# A nanobody against a helical face of a Kribbella recombinase family protein

The nanobody covered a mostly helical surface of its target, a recombinase family protein from Kribbella, possibly a single domain of it. Two helical stretches presented a mix of hydrophobic and polar side chains, with charged loop residues alongside.

Target sequence: MTGKAPAVAYVNANLLITESEVTRVRESMARFADEWGYDLDRVHVEDRTSGRSAFNAMVTQLTAEDITTVLVPSLHHFAGIGHPVEVKNHLQLLTAGRVIPTGTT

Starting nanobody: DVQLQASGGGSVQAGGSLRLSCVASQNVSSFFAMGWYRQVPGSQRERVALIYDEILHYAGSVEGRFTISRDNAKNSIYLQMNNLKPEDSAVYYCRAIGSRDYWGQGTQVTVSS

The predicted pose of the binder on its target:
Amino acid sequence: MTGKAPAVAYVNANLLITESEVTRVRESMARFADEWGYDLDRVHVEDRTSGRSAFNAMVTQLTAEDITTVLVPSLHHFAGIGHPVEVKNHLQLLTAGRVIPTGTT
Amino acid sequence: DVQLQASGGGSVQAGGSLRLSCVASQNVSSFFAMGWYRQVPGSQRERVALIYDEILHYAGSVEGRFTISRDNAKNSIYLQMNNLKPEDSAVYYCRAIGSRDYWGQGTQVTVSS
């Protein structure tokens, strides 16, 4: 009864202090997806060298594969892209789907 | 409020070309995304082409034949449609995603065999 709805995730590693925190967040998001019945295909991770290229790759995947669910630890992970609530709204309009904060900070 | 005006539709023979234009009434540089969608009566609108940031994306059925472009000075986007096929016949709509979801009036494209 699980792992059936496709989803992607976005993480802004620039909000996290250590690489072990990034790993922990990725694992927590994978557990969230498993518990709530999402097939988490890819976690797009932004770092200091990527600008917004990981976000753009996520949008390309959403549109190319008709994926409508985006997981994010919290909306503040979008702060490098724009105002967090506005970015959420833009993605939800684009996909006709949902952006879901998993609550893992 | 944002207004989008689409134009350039018409009737052509298969293999022909058309260029659609969409003029926005306000600054287009702040939109999250802009694009072209199409709809045949009785079906849902489908995404044909999208531009966001500097990235261009196309539906598989039109890739290689259609080109989306943006002219920021004219607050416009375009869709160059080459090698048109009868299955491209539809009403084409331009869309902008910004503070809200904005749609233009449709422009009819009819491709006869």
């Amino acid at each position: 009864m699980t792992g059936k709805a496709p989803a992607v995730a976005y993480v802004n590693a620039n909000l996290l202090i250590t690489e072990s925190e990034v790993t922990r967040v990725r694992e927590s998001m994978a557990r969230f997806a498993d518990e709530w019945g999402y097939d988490l295909d890819r976690v797009h991770v932004e770092d200091r060298t990527s600008g917004r290229s990981a976000f753009n790759a996520m949008v390309t995947q959403l549109t190319a594969e008709d994926i409508t669910t985006v997981l994010v630890p919290s909306l503040h992970h979008f702060a490098g892209i724009g105002h967090p609530v506005e970015v959420k709204n833009h993605l939800q309009l684009l996909t006709a789907g949902r952006v879901i904060p998993t609550g893992t900070t | 409020d944002v207004q989008l005006q689409a134009s350039g539709g018409g009737s052509v023979q298969a293999g022909g070309s058309l260029r659609l234009s969409c003029v926005a009434s306000q600054n287009v540089s702040s939109f999250f995304a802009m694009g072209w969608y199409r709809q045949v009566p009785g079906s849902q609108r489908e995404r044909v082409a999208l531009i966001y940031d500097e990235i261009l994306h196309y539906a598989g059925s039109v890739e290689g034949r259609f080109t989306i472009s943006r002219d920021n000075a004219k607050n416009s986007i375009y869709l160059q449609m080459n090698n048109l096929k009868p299955e491209d016949s539809a009403v084409y709509y331009c869309r902008a995603i910004g503070s809200r979801d904005y749609w233009g009036q449709g422009t009819q494209v009819t491709v006869s065999s």

Residues are numbered sequentially along each chain, not by an antibody scheme. All structures were predicted, and each outcome reflects a computed assessment of the interface rather than a measurement.

Initially, the binder's Phe32, Leu50 and Ile97 lay against a patch formed by target Phe55, His90, Leu93 and Leu94. CDR2 followed the helix from target Asn56 to Thr63, and the binder's framework Arg47 made a salt bridge with target Asp66. Each step altered the working design, the best one so far, and was compared with it.

## CDR3 and the aromatic contacts

Changing the binder's Ser99 to Ala improved predicted binding, and the variant became the working design. Neither side chain touched the target consistently, so any benefit was probably indirect, perhaps through the shape of CDR3.

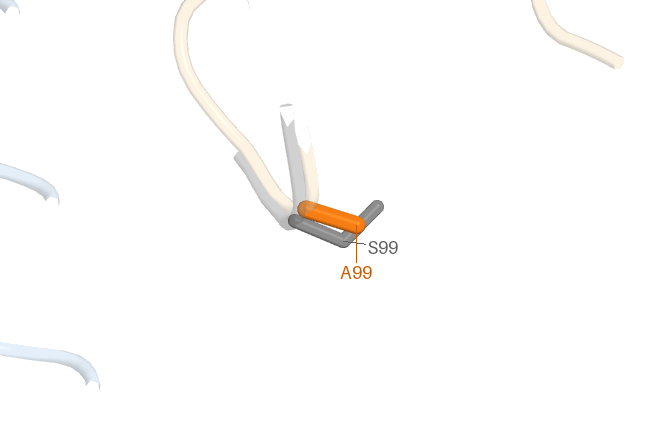
Ser99 to Ala, with no target residue near enough to draw; close-ups show old side chains gray, new ones orange and target residues blue. In every panel, a dashed line is a polar contact in that particular model; some don't hold up in repeat predictions, and the text doesn't count them.

Replacing the binder's Tyr52 with Phe was predicted to be harmful. The ring still rested on target Asn56 and Val59, but the hydrogen bonds to Thr60 and the Asn56 backbone disappeared. The hydroxyl apparently suited this partly polar helix.

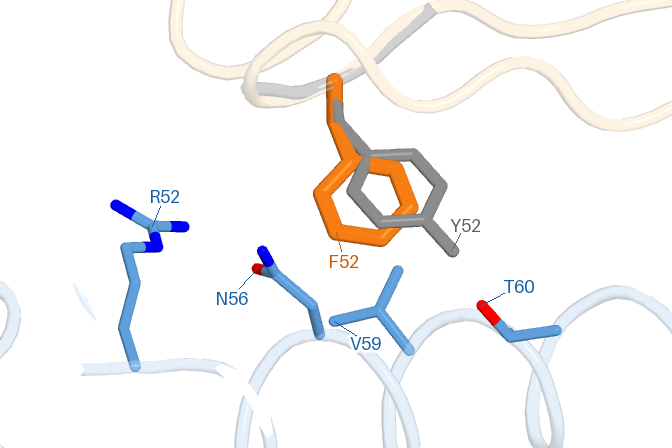
Tyr52 to Phe, beside target Asn56, Val59 and Thr60.

Two binder replacements together, Leu50 to Met and Arg95 to Asn, sharply reduced predicted binding. Leucine had touched target Leu94, and arginine had hydrogen-bonded to the backbone of target Leu93, which a shorter asparagine might not reach. The variant could not be placed reliably, and either change could have been responsible.

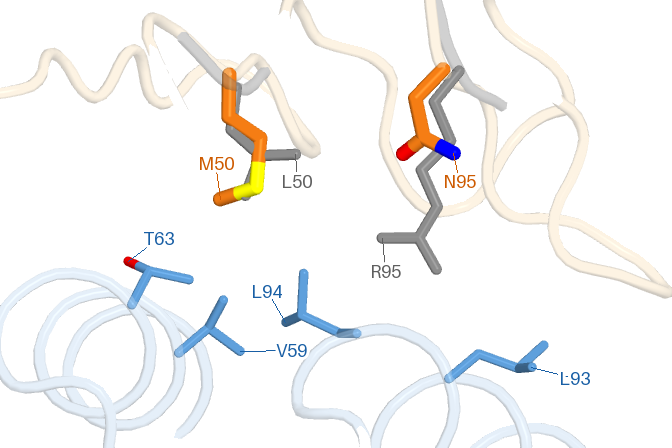
Leu50 to Met and Arg95 to Asn, with target Val59, Thr63, Leu93 and Leu94.

The next step combined binder Phe32 to Leu with Asp53 to Gly and was computed to be highly unfavorable. It removed both a ring lying against target Phe55 and His90 and a carboxylate bonded to target Arg52 and Asn56. No dependable binding geometry emerged, and the two effects could not be separated.

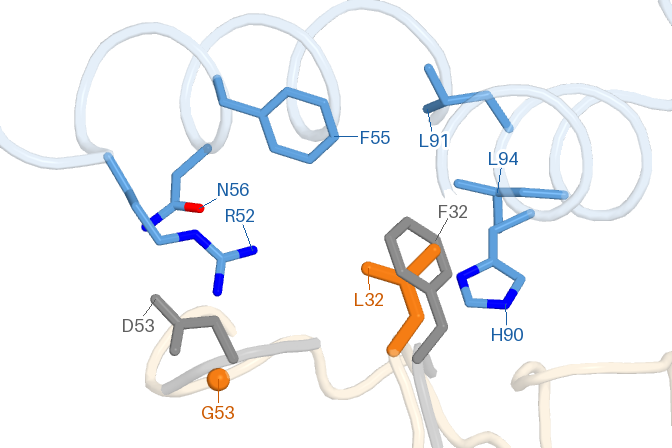
Phe32 to Leu and Asp53 to Gly, near target Arg52, Phe55, Asn56 and His90.

With binder Tyr52 changed to Thr, predicted binding fell steeply and the pose became uncertain. Threonine has a hydroxyl too, but is probably too short to reach target Asn56 and Thr60 or cover Val59 as tyrosine had.

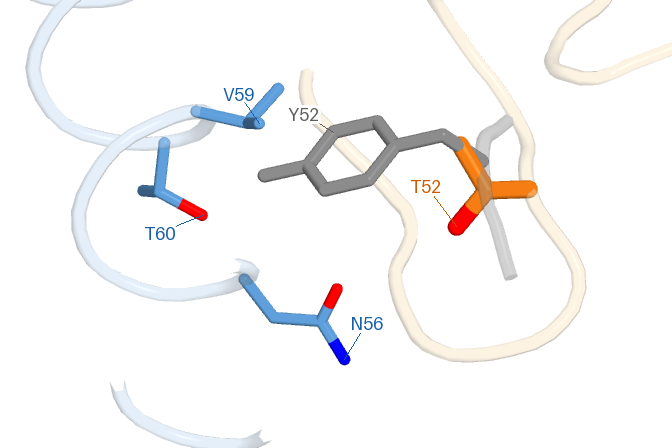
Tyr52 to Thr, laid onto the earlier design's pose beside target Asn56, Val59 and Thr60.

Binder Asp101 to Asn was predicted to be very harmful. Both side chains lay against target Leu93, so the contacts did not explain it. The negative charge may have helped organize CDR3.

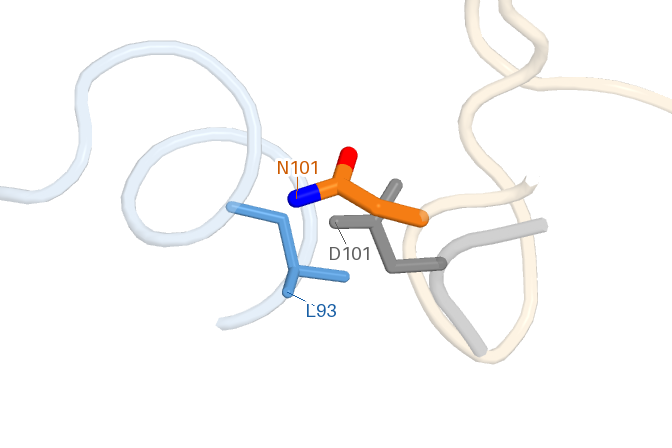
Asp101 to Asn, next to target Leu93.

## CDR2 and the neighboring binder residues

Binder Asp53 to Asn together with His57 to Phe improved predicted binding, and both were carried into the working design. Asn53 gave up the salt bridge to target Arg52 and only grazed Asn56. Phe57 kept histidine's contact with target Thr63 but not Ala64. Meanwhile, the binder's Tyr52 traded its hydrogen bonds to target Thr60 for a new one to Asn56. A nonpolar ring may suit the methyl group of Thr63, although neither replacement could be credited alone.

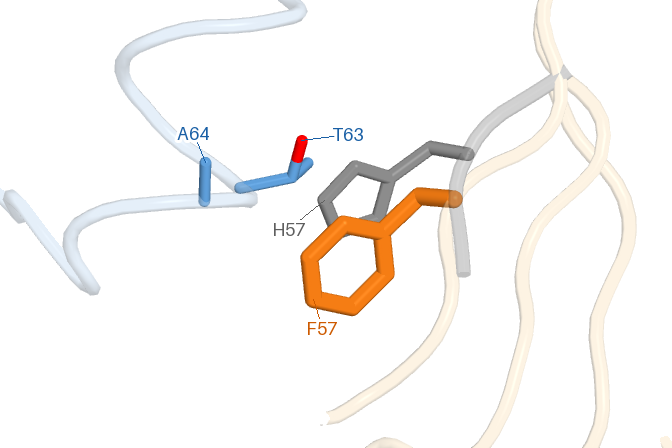
His57 to Phe, beside target Thr63 and Ala64.

Binder Met34 to Val was computed to be strongly unfavorable and left no trustworthy pose. Methionine had made no lasting target contact. This position usually points into the nanobody core, so a shorter, branched residue may have unsettled the support for CDR1.

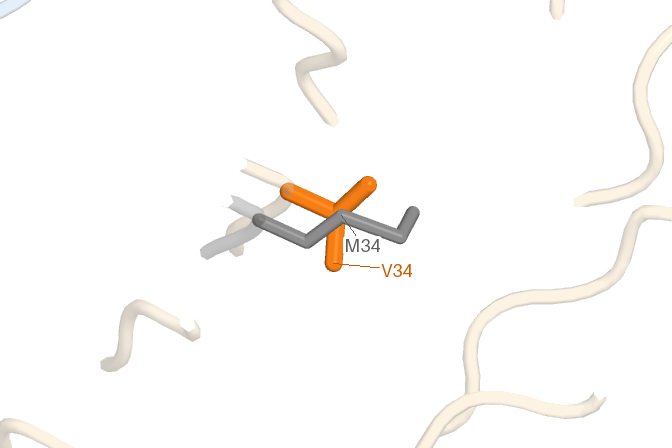
Met34 to Val, with no target residue near enough to draw.

Pairing binder Ile55 to Pro with Asp101 to Asn greatly reduced predicted binding. Proline lost isoleucine's faint contacts with target Asn56 and Thr60, and Asn101 only brushed target Leu93, although the binder's Leu56 now touched target Val59. Asn101 had already been costly alone, so proline's share was unclear.

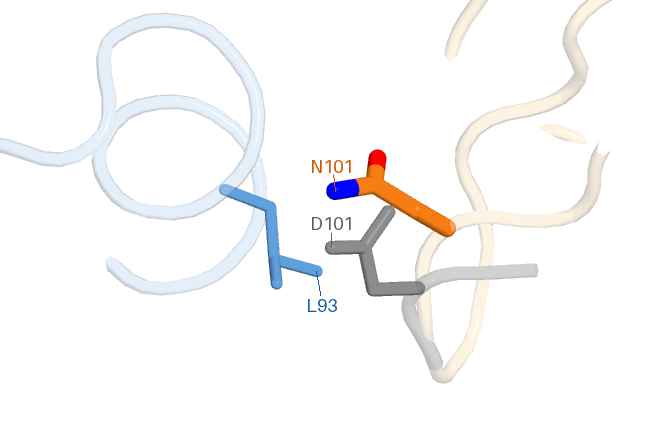
Asp101 to Asn, alongside target Leu93.

Changing binder Tyr52 to His and Ile55 to Asn was predicted to do considerable harm, and the complex could not be modelled with confidence. Tyrosine had covered target Phe55, Asn56 and Val59, whereas isoleucine had hardly touched the target. That made the smaller, more polar ring the likelier cause, without proving it.

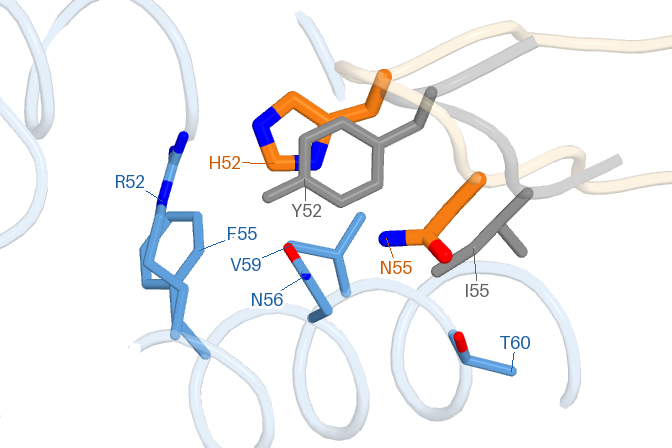
Tyr52 to His and Ile55 to Asn, near target Phe55, Asn56, Val59 and Thr60.

Predicted binding also dropped far with binder Tyr52 to Leu plus Asn53 to Tyr. Leucine touched target Val59 and Leu94 but lost Phe55 and the hydrogen bond to Asn56. The new Tyr53 leaned on target Arg52, while the binder's Phe32 came away from target Phe55. The new contacts apparently could not make up for those lost.

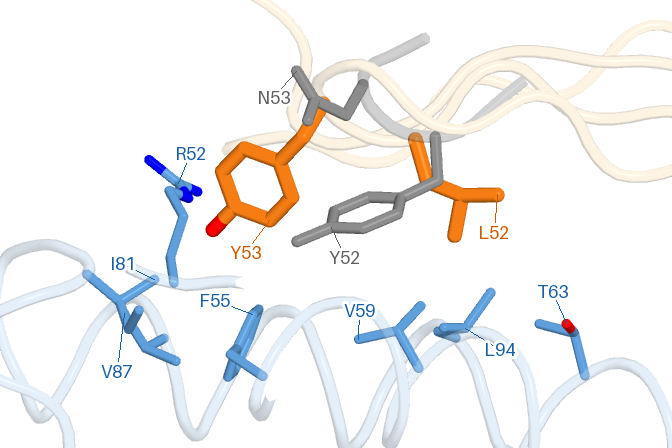
Tyr52 to Leu and Asn53 to Tyr, with target Arg52, Phe55, Val59 and Leu94.

## Around target His90 and Asn56

Binder Arg95 to Leu with Arg100 to Glu was computed to be very unfavorable, and no reliable pose was found. A leucine side chain cannot donate the hydrogen bond that Arg95 had made to the backbone of target Leu93. Arg100 had only skimmed that residue, but the pair also made CDR3 much more negative, which may have contributed.

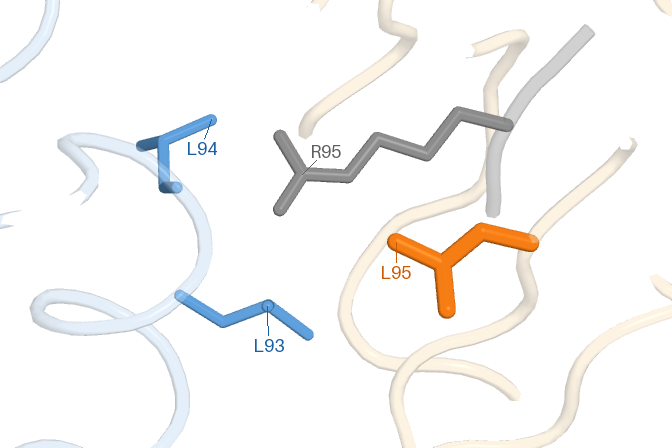
Arg95 to Leu, near target Leu93 and Leu94.

Binder Gly98 to Thr reduced predicted binding severely, even though the backbone hydrogen bond to target His90 survived. The contacts offered no explanation, but a branched side chain may strain a turn that glycine adopts easily.

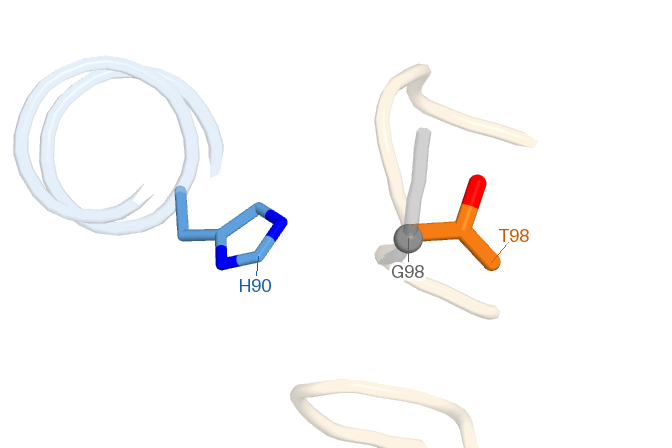
Gly98 to Thr, beside target His90.

The combination of binder Phe57 to Arg and Gly98 to Asn was predicted to be highly harmful, leaving the nanobody's placement uncertain. It exchanged the ring on target Thr63 for a flexible, charged chain and added bulk beside target His90. Either could have disturbed the fit.

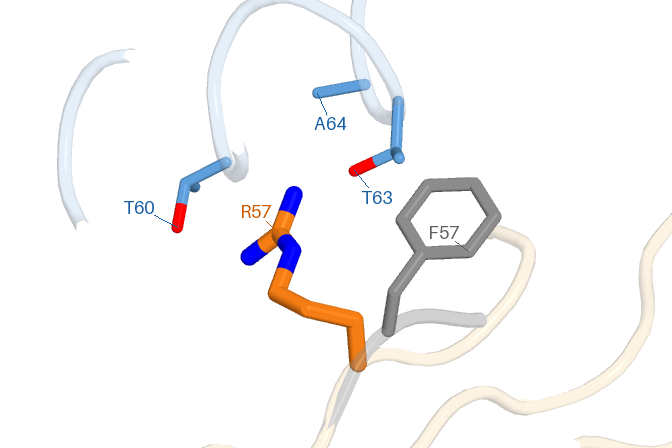
Phe57 to Arg, near target Thr60, Thr63 and Ala64.

Enlarging binder Tyr52 to Trp cut predicted binding drastically, with no convincing pose. The site among target Phe55, Asn56 and Val59 seemed to need tyrosine's particular shape and hydroxyl, and a larger ring was no substitute.

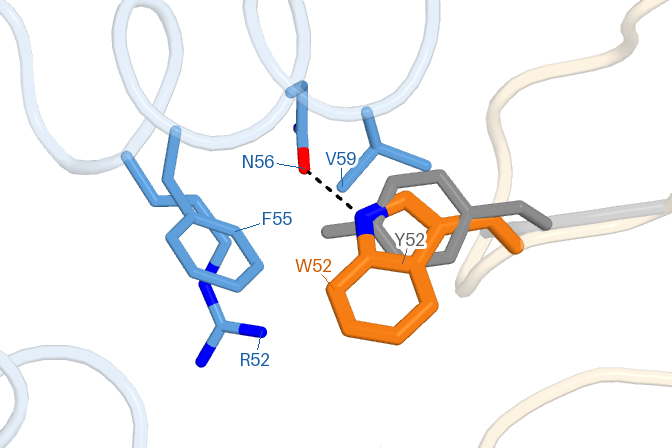
Tyr52 to Trp, with target Arg52, Phe55, Asn56 and Val59.

Binder Asn53 to Ser left predicted binding essentially unchanged, and the working design kept asparagine. Serine lost the marginal contact with target Asn56, which apparently had contributed little.

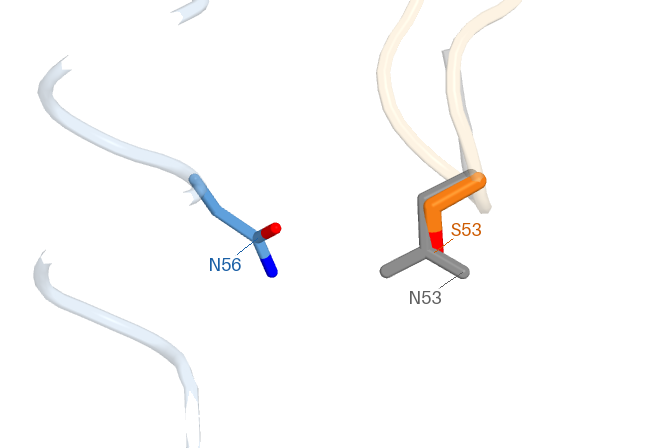
Asn53 to Ser, beside target Asn56.

Binder Gly98 to His was computed to be unfavorable, though less so than threonine. The backbone again held its hydrogen bond to target His90. Since the larger residue cost less, backbone preference seemed a better explanation than bulk alone.

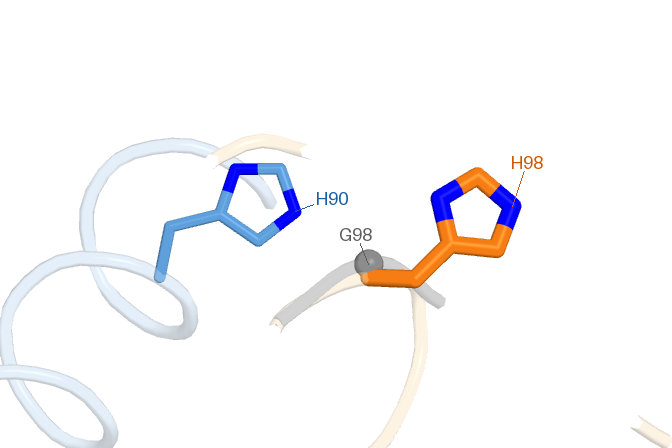
Gly98 to His, next to target His90.

## The patch around target Leu94

Binder Phe32 to Gly with Ile97 to Glu produced a large loss in predicted binding and no credible pose. Phe32 had covered target Phe55, His90 and Leu94, and Ile97 had covered His90, Leu93 and Leu94. Removing a ring while putting a charge against leucines probably spoiled the hydrophobic packing, although the separate costs were unknown.

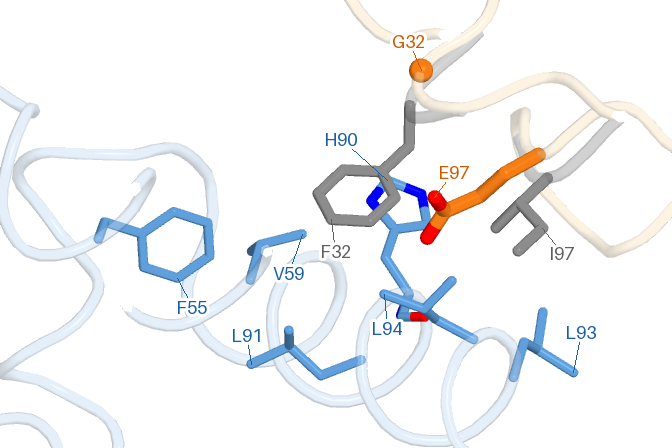
Phe32 to Gly and Ile97 to Glu, laid onto the earlier design's pose near target Phe55, His90, Leu93 and Leu94.

Binder Phe32 to Tyr with Leu50 to Val was predicted to be very damaging, and the binding geometry was again unresolved. Both original residues had touched target Leu94. The added hydroxyl may have lacked room or a partner, or valine may have fallen short.

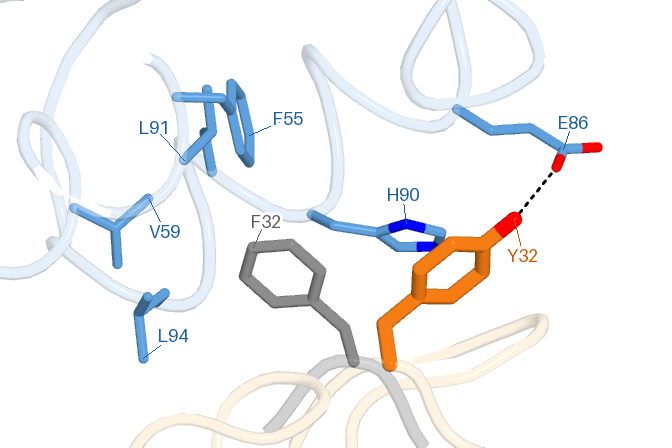
Phe32 to Tyr, near target Phe55, His90, Leu91 and Leu94.

## The complex and the target's preferences

The best design carried Ser99 to Ala, Asp53 to Asn and His57 to Phe. Its predicted binding was improved over the start, and its interface was modelled with moderate confidence.

Final nanobody: DVQLQASGGGSVQAGGSLRLSCVASQNVSSFFAMGWYRQVPGSQRERVALIYNEILFYAGSVEGRFTISRDNAKNSIYLQMNNLKPEDSAVYYCRAIGARDYWGQGTQVTVSS

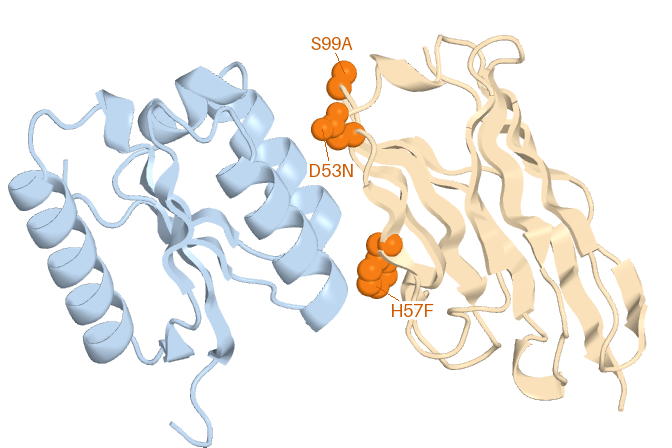
The whole final complex, target pale blue and binder pale orange, with side chains that differ from the start as orange spheres.

The predictions favored hydrophobic cover from binder Phe32, Leu50 and Ile97 over target Phe55, His90, Leu93 and Leu94, although these binder residues were only changed in pairs. Binder position 52 called for tyrosine, combining ring packing with a hydrogen bond to target Asn56. Phe57 suited target Thr63, and position 53 accepted Asn or Ser with no need for a salt bridge. Binder Arg47 held target Thr63 and Asp66 but was never varied.

In CDR3, the predictions favored Gly98 beside target His90, Ala99 and an acidic Asp101, along with Arg95 reaching the backbone of target Leu93, though that arginine was never changed alone. They argued against replacing the binder's Tyr52, adding a side chain at 98, neutralizing Asp101 or shortening Met34 to valine and, less certainly, against small or charged residues over the target's hydrophobic patch.